The starting design is a 77-residue helical minibinder, and its target is a leucine-rich repeat variant protein from Pseudomonadota.

Target sequence: MIHSAEEFIALRDSDNKEEYDRSAFEEAPLAVWRDLIQRYPDYRRWVAHNKTVPVEILAELCNYGPDIRQFVATKRRLSRELFILLSQDPAATVRQSIAANKKTPLDILQSLAKDEDADIADSATRNAGKRSCGANGLLSARK

Starting binder: QFEKITEKDINRMLDLIKDIKKKYGEEAGKKALEIADKLVASKDKNEFYYYYNLMFNALKDEVDVEDIFELLMELLQ

Predicted complex (target, then binder):
Amino acid sequence: MIHSAEEFIALRDSDNKEEYDRSAFEEAPLAVWRDLIQRYPDYRRWVAHNKTVPVEILAELCNYGPDIRQFVATKRRLSRELFILLSQDPAATVRQSIAANKKTPLDILQSLAKDEDADIADSATRNAGKRSCGANGLLSARK
Amino acid sequence: QFEKITEKDINRMLDLIKDIKKKYGEEAGKKALEIADKLVASKDKNEFYYYYNLMFNALKDEVDVEDIFELLMELLQ
Repeated sequence: MIHSAEEFIALRDSDNKEEYDRSAFEEAPLAVWRDLIQRYPDYRRWVAHNKTVPVEILAELCNYGPDIRQFVATKRRLSRELFILLSQDPAATVRQSIAANKKTPLDILQSLAKDEDADIADSATRNAGKRSCGANGLLSARK
Repeated sequence: QFEKITEKDINRMLDLIKDIKKKYGEEAGKKALEIADKLVASKDKNEFYYYYNLMFNALKDEVDVEDIFELLMELLQ
């Protein structure tokens, strides 16, 4: 477990792969994640990258601009509320990340298939096709 | 004011491209490497974000977006 923001930063900045891998895979208390978000803006993307970070921290990260929201939108462990919120984001890059996310619920992909941005609509349509044809796969293979 | 990508960043990028090759095949890894070379050579933010978006769009249908953005995040300054 990572016990401070400064420990997280030292691990993330390490030349040692075992150490920077710890920053990606180890848990930390909520207070540590919030401290990183508040005091260390350059590390917000690496908080989002951590595989254990709680969904409430991902939600808090959404307050720090479309660049950070784009990274949050790639996460597999988003709540349904976050999938909805990020699918309606004014930034096309954020909506595109949701359209391509393999965990995005089908009904949200179907809404994004009607997105004003043609690339987002196409991405959502292809992703929805993979979900509808998951076990039977044949439509996905016809690229 | 555009900061250059360091040798440490390049080494981490190459490790991630090896992982992409293993997970998604040689063709996906080759695309990632070709576009990453352009990202590293970028001279300003406009050129950098052009290839940033190209990386995402070239790989999004065959590589998980979380893995694409892990690679891209190593190259951000």

Every structure and binding effect described here is inferred by computation, and none has been measured.

The binder leans mainly on its fourth helix. There, Val65, Phe69 and Met73 lie along a target surface that includes Trp46, Phe71 and Thr74, while the binder's Glu66 faces the target's Lys51, Lys75 and Arg76. From the first helix, the binder's Lys8 and Arg12 reach the target's stretch from Asp13 to Tyr20. Each mutant is made from the working design, the best one so far, and compared with it.

## Mutant 1: position 69

What happens when the binder's Phe69, in the fourth helix, changes to Met? The modelled interaction gets stronger, and this mutant becomes the working design.

Met touches the target's Gln70, Phe71 and Thr74, just as Phe did, and the binder's Lys60 now reaches the target's Ala100. With the partners at position 69 unchanged, the likely advantage is shape: a flexible chain may settle here more easily than a rigid ring.

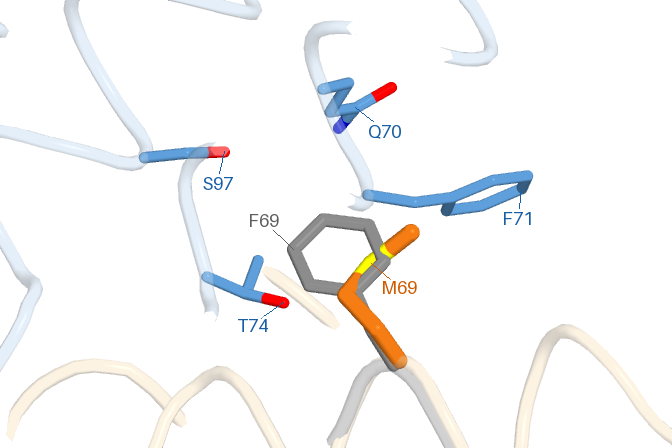
Phe69 to Met beside the target's Gln70, Phe71 and Thr74, with the old side chain gray, the new one orange and target residues blue. The close-ups each come from a single predicted structure, whose polar contacts are dashed; the text counts only contacts that most of the models share.

## Mutant 2: positions 64 and 66

How does the binder fare with Asp64 to Gly, in a loop, and Glu66 to Arg, in the fourth helix? It is far less likely to bind, by the model, and both substitutions are dropped.

No reliable placement emerges for the mutant. Asp64 had formed a salt bridge with the target's Arg76, and Glu66 with its Lys51, Lys75 and Arg76. Removing both acids and adding a positive charge probably sets the binder against this basic patch.

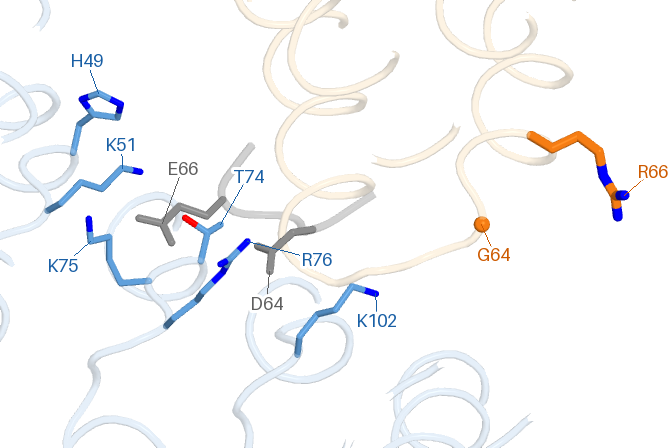
Glu66 to Arg and Asp64 to Gly, laid onto the earlier pose, near the target's Lys51, Lys75 and Arg76.

## Mutant 3: positions 12 and 24

What follows from Arg12 to Val and Tyr24 to Phe in the binder's first helix? The modelled interaction gets much weaker, so the working design stands.

The prediction cannot settle on a docking position. The binder's Arg12 had hydrogen-bonded to the backbone of the target's Arg12 and Ser14 and rested on its Tyr20. Val cannot make those bonds. The binder's Tyr24 had no consistent target partner, which makes position 12 the likelier cause, though this pair cannot prove it.

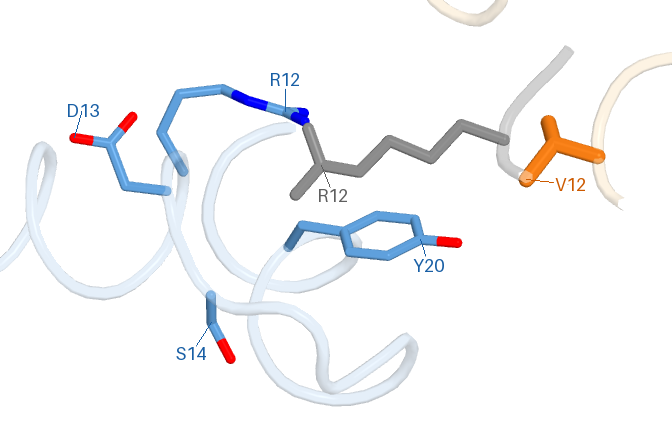
The binder's Arg12 to Val, with the target's Arg12, Ser14 and Tyr20.

## Mutant 4: positions 66 and 76

Suppose the binder takes Glu66 to Gly, along with Leu76 to Phe in its tail: what then? By the model it is less likely to bind, and the pair is set aside.

Gly66 gives up the salt bridges to the basic patch and only grazes the target's Thr74. Position 76 trades the target's Phe71 for contact and a backbone hydrogen bond with Arg45. The binder's Glu70 also loses its hydrogen bond to the target's His49. The missing charge is a plausible cause, but either substitution could contribute.

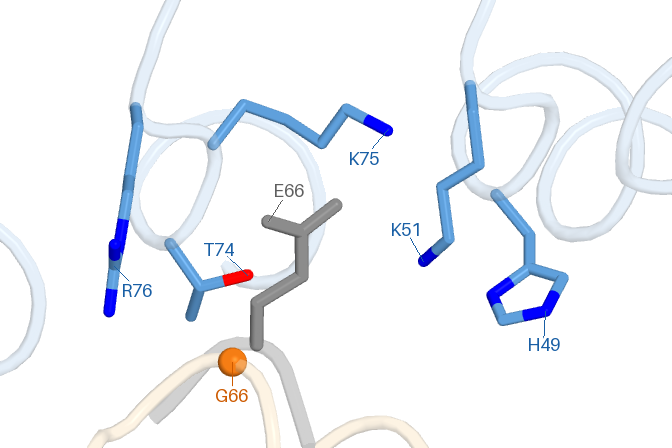
Glu66 to Gly, with the target's Lys51, Thr74, Lys75 and Arg76.

## Mutant 5: positions 65 and 74

What do Val65 to Thr and Glu74 to Gln do in the binder's fourth helix? They make it more likely to bind, by the model, and both enter the working design.

Thr65 stays against the target's Thr74 but leaves Ala100. Gln74 still rests on the target's Trp46, and meets its Arg12 with a hydrogen bond in place of a salt bridge. In the third helix, the binder's Tyr49 and Tyr52 gain hydrogen bonds to the target's Asp67 and Gln70, respectively. The binder may be seated a little better, though neither substitution can be credited alone.

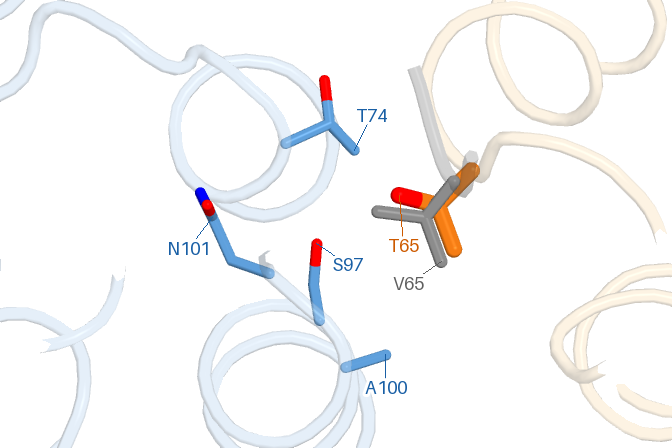
Val65 to Thr, near the target's Thr74 and Ala100.

## Mutant 6: positions 69 and 73

Where does the binder end up with Met69 to Phe and Met73 to Asp? The modelled interaction weakens sharply, and neither substitution is kept.

Phe69 has the same partners as Met. Asp73 stays near the target's Arg45 and Trp46 and hydrogen-bonds to His49, but loses Asp67, Phe71 and the backbone bond to Arg45. The new hydrogen bonds from the binder's tyrosines vanish too. A short, charged side chain probably suits this aromatic surface poorly, but the ring at position 69 may matter as much.

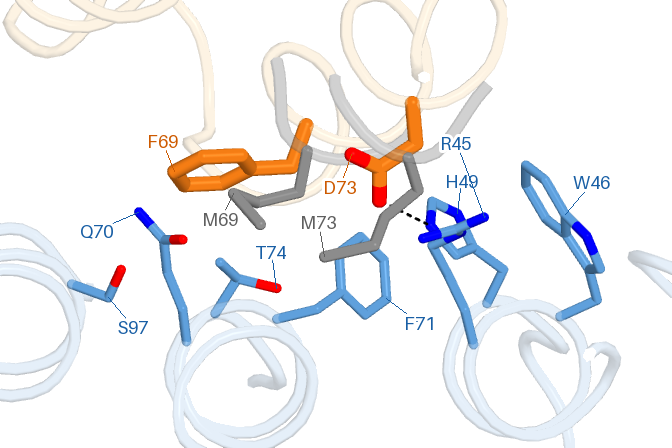
Met73 to Asp and Met69 to Phe, among the target's Arg45, Trp46, His49 and Phe71.

## Mutant 7: position 66

What if the only substitution is the binder's Glu66 to Lys? Binding becomes far less likely, by the model, and Glu stays.

The mutant finds no dependable position on the target. Glu66 had paired with the target's Lys51 and Lys75, which would be expected to repel another lysine. Read alongside the Arg and Gly mutants, this suggests that the site needs a negative charge.

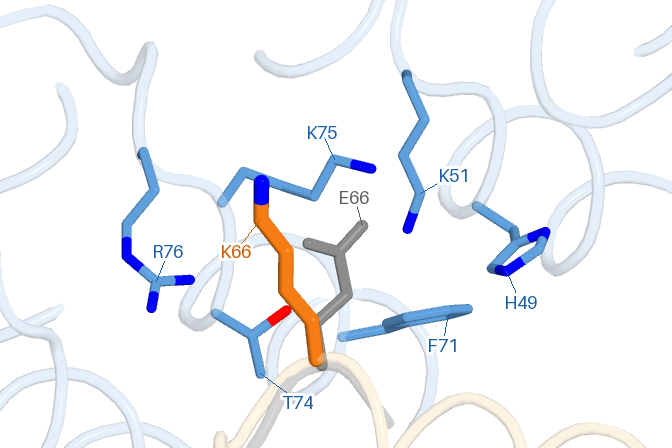
Glu66 to Lys, laid onto the earlier pose, near the target's Lys51, Lys75 and Arg76.

## Mutant 8: position 73

How does the model respond when the binder's Met73 changes to Val? The modelled interaction is much weaker, and Met is retained.

Val still touches the target's Arg45, Trp46 and Phe71, but swaps Asp67 for His49, and the binder's Tyr52 comes away from the target's Gln70. Being hydrophobic is apparently not enough. Val and Asp are both shorter than Met, so reach may matter, and Val's branching also suits a helix less well.

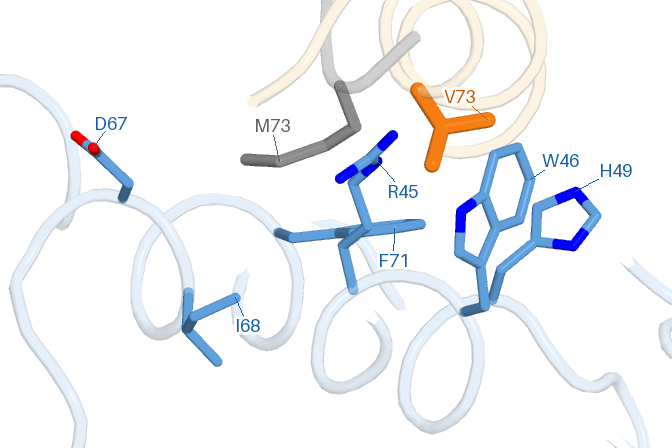
Met73 to Val, with the target's Arg45, Trp46, Asp67 and Phe71.

## Mutant 9: position 69

What does Met69 to Phe do by itself in the current binder? This mutant is far less likely to bind, by the model, and is discarded.

Phe still meets the target's Gln70, Phe71 and Thr74, but the binder's Tyr49 and Tyr52 lose their hydrogen bonds to the target's Asp67 and Gln70. The ring may hold the neighbouring helix slightly out of place. Since Phe69 alone causes a large setback, the result of mutant 6 cannot be pinned on Asp73.

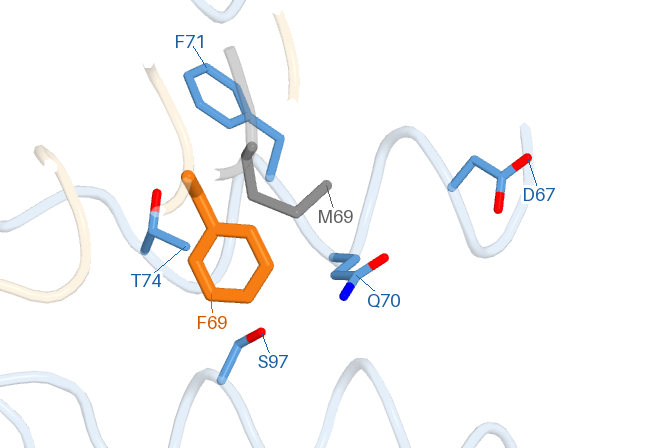
Met69 to Phe, with the target's Asp67, Gln70, Phe71 and Thr74.

## Mutant 10: positions 49 and 69

What comes of Tyr49 to Phe, in the binder's third helix, together with Met69 to Glu? The modelled interaction falls off steeply, leaving the working design as it is.

Without its hydroxyl, Phe49 cannot hydrogen-bond to the target's Asp67 and merely brushes it. Glu69 keeps the target's Phe71 and Thr74 but loses Gln70, and the binder's Tyr52 no longer bonds to that glutamine. Both the missing hydroxyl and a charge against an aromatic ring could be costly.

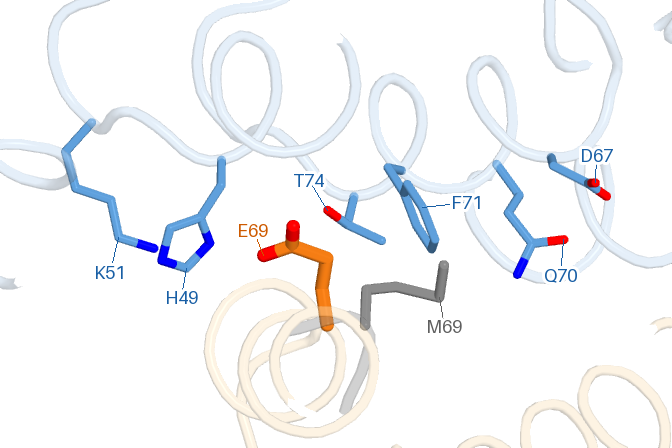
Met69 to Glu, near the target's Gln70, Phe71 and Thr74.

## Mutant 11: position 61

What is the effect of Asp61 to Glu, in the loop before the binder's fourth helix? The mutant is more likely to bind, by the model, and takes over as the working design.

Asp61 had been making only faint contact with the target's Arg126, whereas Glu forms a salt bridge with it. The extra methylene group probably brings the same charge within comfortable reach.

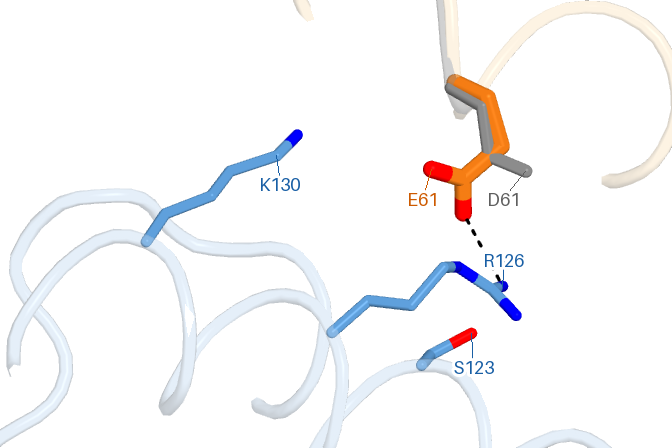
Asp61 to Glu, with the target's Ser123, Arg126 and Lys130.

## Mutant 12: position 74

What happens when the binder's Gln74, late in the fourth helix, changes to Gly? The modelled interaction gets weaker, so Gln remains.

The hydrogen bond to the target's Arg12 goes, and little contact with Trp46 is left. The binder's Leu76 also slips off the target's Arg45. Glu and Gln could both span these first two partners, while Gly has no side chain and may loosen the helix as well.

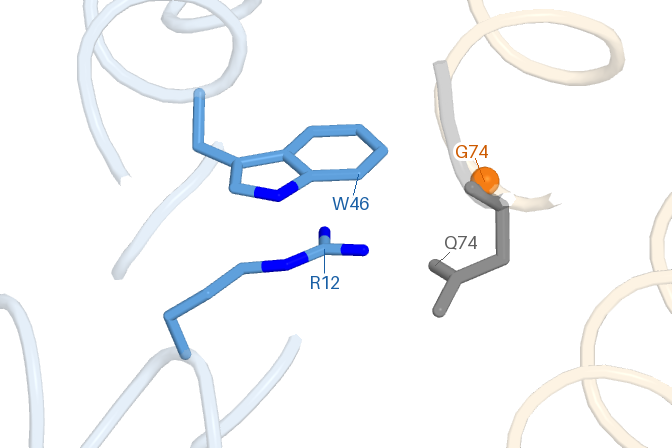
Gln74 to Gly, beside the target's Arg12 and Trp46.

## Mutant 13: position 70

How does Glu70 to Asp play out in the binder's fourth helix? By the model, binding is less likely, and the substitution is not adopted.

Asp keeps the hydrogen bond to the target's His49 and adds a salt bridge to Lys51. However, the binder's Tyr49 lets go of the target's Asp67, and its Tyr52 no longer lies against Gln70. The shorter acid may shift the binder, gaining locally at a cost elsewhere.

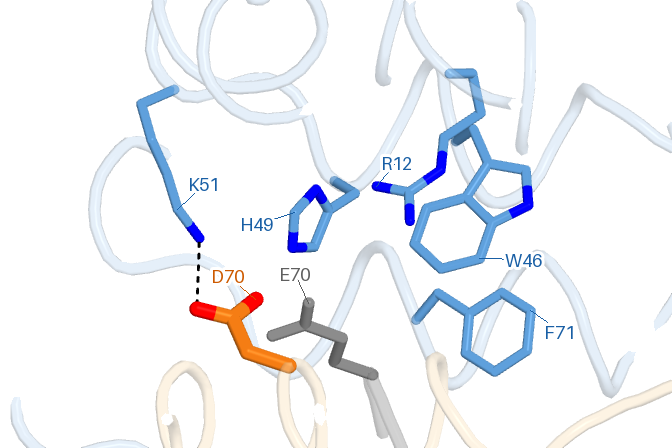
Glu70 to Asp, with the target's His49 and Lys51.

## Mutant 14: position 60

What changes with Lys60 to Tyr in the binder's third helix? The modelled interaction is weaker, and the working design keeps Lys.

The binder docks differently. Lys60 had lain against the target's Gln96, whereas Tyr60 meets its Phe25. The ring may fit the original site poorly or favor another one, and the contacts do not say which.

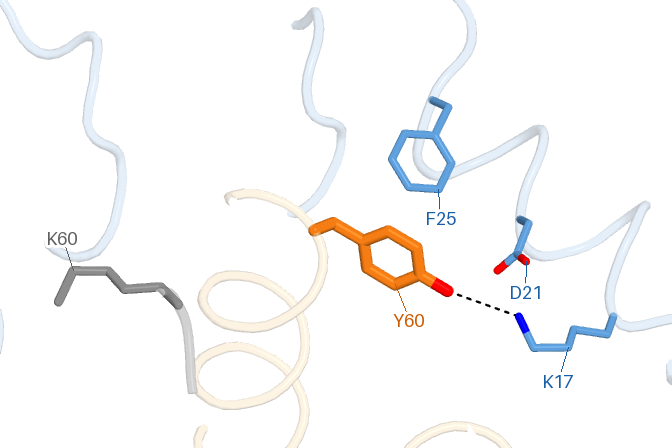
Lys60 to Tyr, with the old binder laid onto the new pose, near the target's Lys17, Asp21 and Phe25.

## Mutant 15: position 12

How does the binder do with its Arg12 changed to Leu? The model makes it far less likely to bind, and Arg is kept.

Leu preserves contact with the target's Tyr20 and removes a positive charge from beside the target's own Arg12. Like Val, though, it cannot hydrogen-bond to the backbone of the target's Arg12 and Ser14. Those bonds seem to outweigh any repulsion.

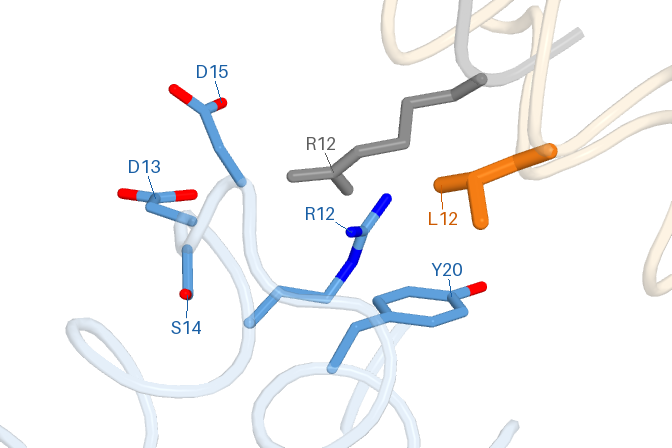
The binder's Arg12 to Leu, with the target's Arg12, Ser14 and Tyr20.

## Mutant 16: positions 65 and 69

What results from Thr65 to Asn and Met69 to Leu in the binder? The modelled interaction becomes much weaker, and both are left behind.

Asn65 only skims the target's Thr74, Gln96, Ser97 and Ala100. Leu69 keeps the target's Gln70 and Phe71 but no longer reaches Thr74. Both positions thus loosen their hold on the same threonine, which may explain the loss, though their shares cannot be separated.

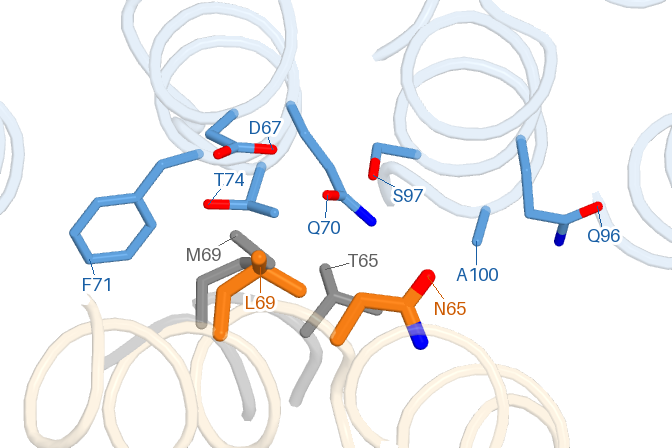
Met69 to Leu and Thr65 to Asn, around the target's Gln70, Phe71 and Thr74.

## The resulting design

The best design overall is mutant 11, which carries Asp61 to Glu, Val65 to Thr, Phe69 to Met and Glu74 to Gln. By the model it is far more likely to bind than the starting design, and its interface is predicted with confidence.

Final binder: QFEKITEKDINRMLDLIKDIKKKYGEEAGKKALEIADKLVASKDKNEFYYYYNLMFNALKEEVDTEDIMELLMQLLQ

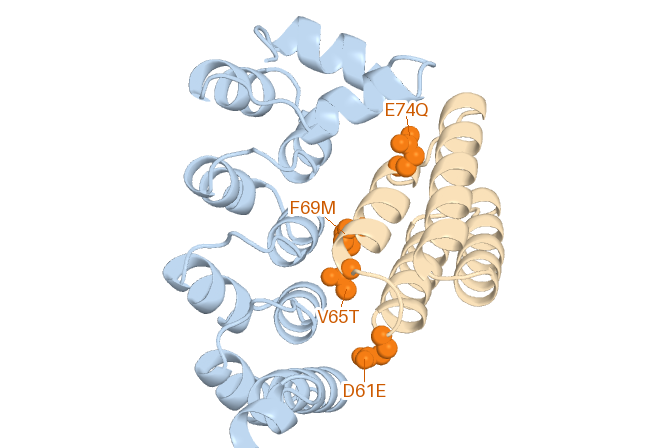
The whole final complex, with the target pale blue, the binder pale orange and the side chains that differ from the start as orange spheres.

## What this target wants

The predictions favor long, flexible, nonpolar side chains at the centre, with the binder's Met69 and Met73 covering the target's surface around Trp46, Phe71 and Thr74. Phe at 69 and Val at 73 are disfavored even though they keep most of the same partners.

Around this centre, the predictions favor acids with enough reach: the binder's Glu66 for the target's Lys51 and Lys75, Glu61 for Arg126, and Glu70 for His49. Avoid a positive charge at 66, and prefer Glu to Asp at 61 and 70.

Hydrogen bonds complete the interface. The binder's position 12 favors Arg, which can bond to the target's backbone, over a purely hydrophobic residue. Gln74 spans the target's Arg12 and Trp46 as Gly cannot, and is favored in combination with Thr65. Keeping Lys60 instead of Tyr preserves the pose. Finally, the predictions favor leaving the binder's Tyr49 and Tyr52 against the target's Asp67 and Gln70, since several weaker mutants disturb these contacts from another helix.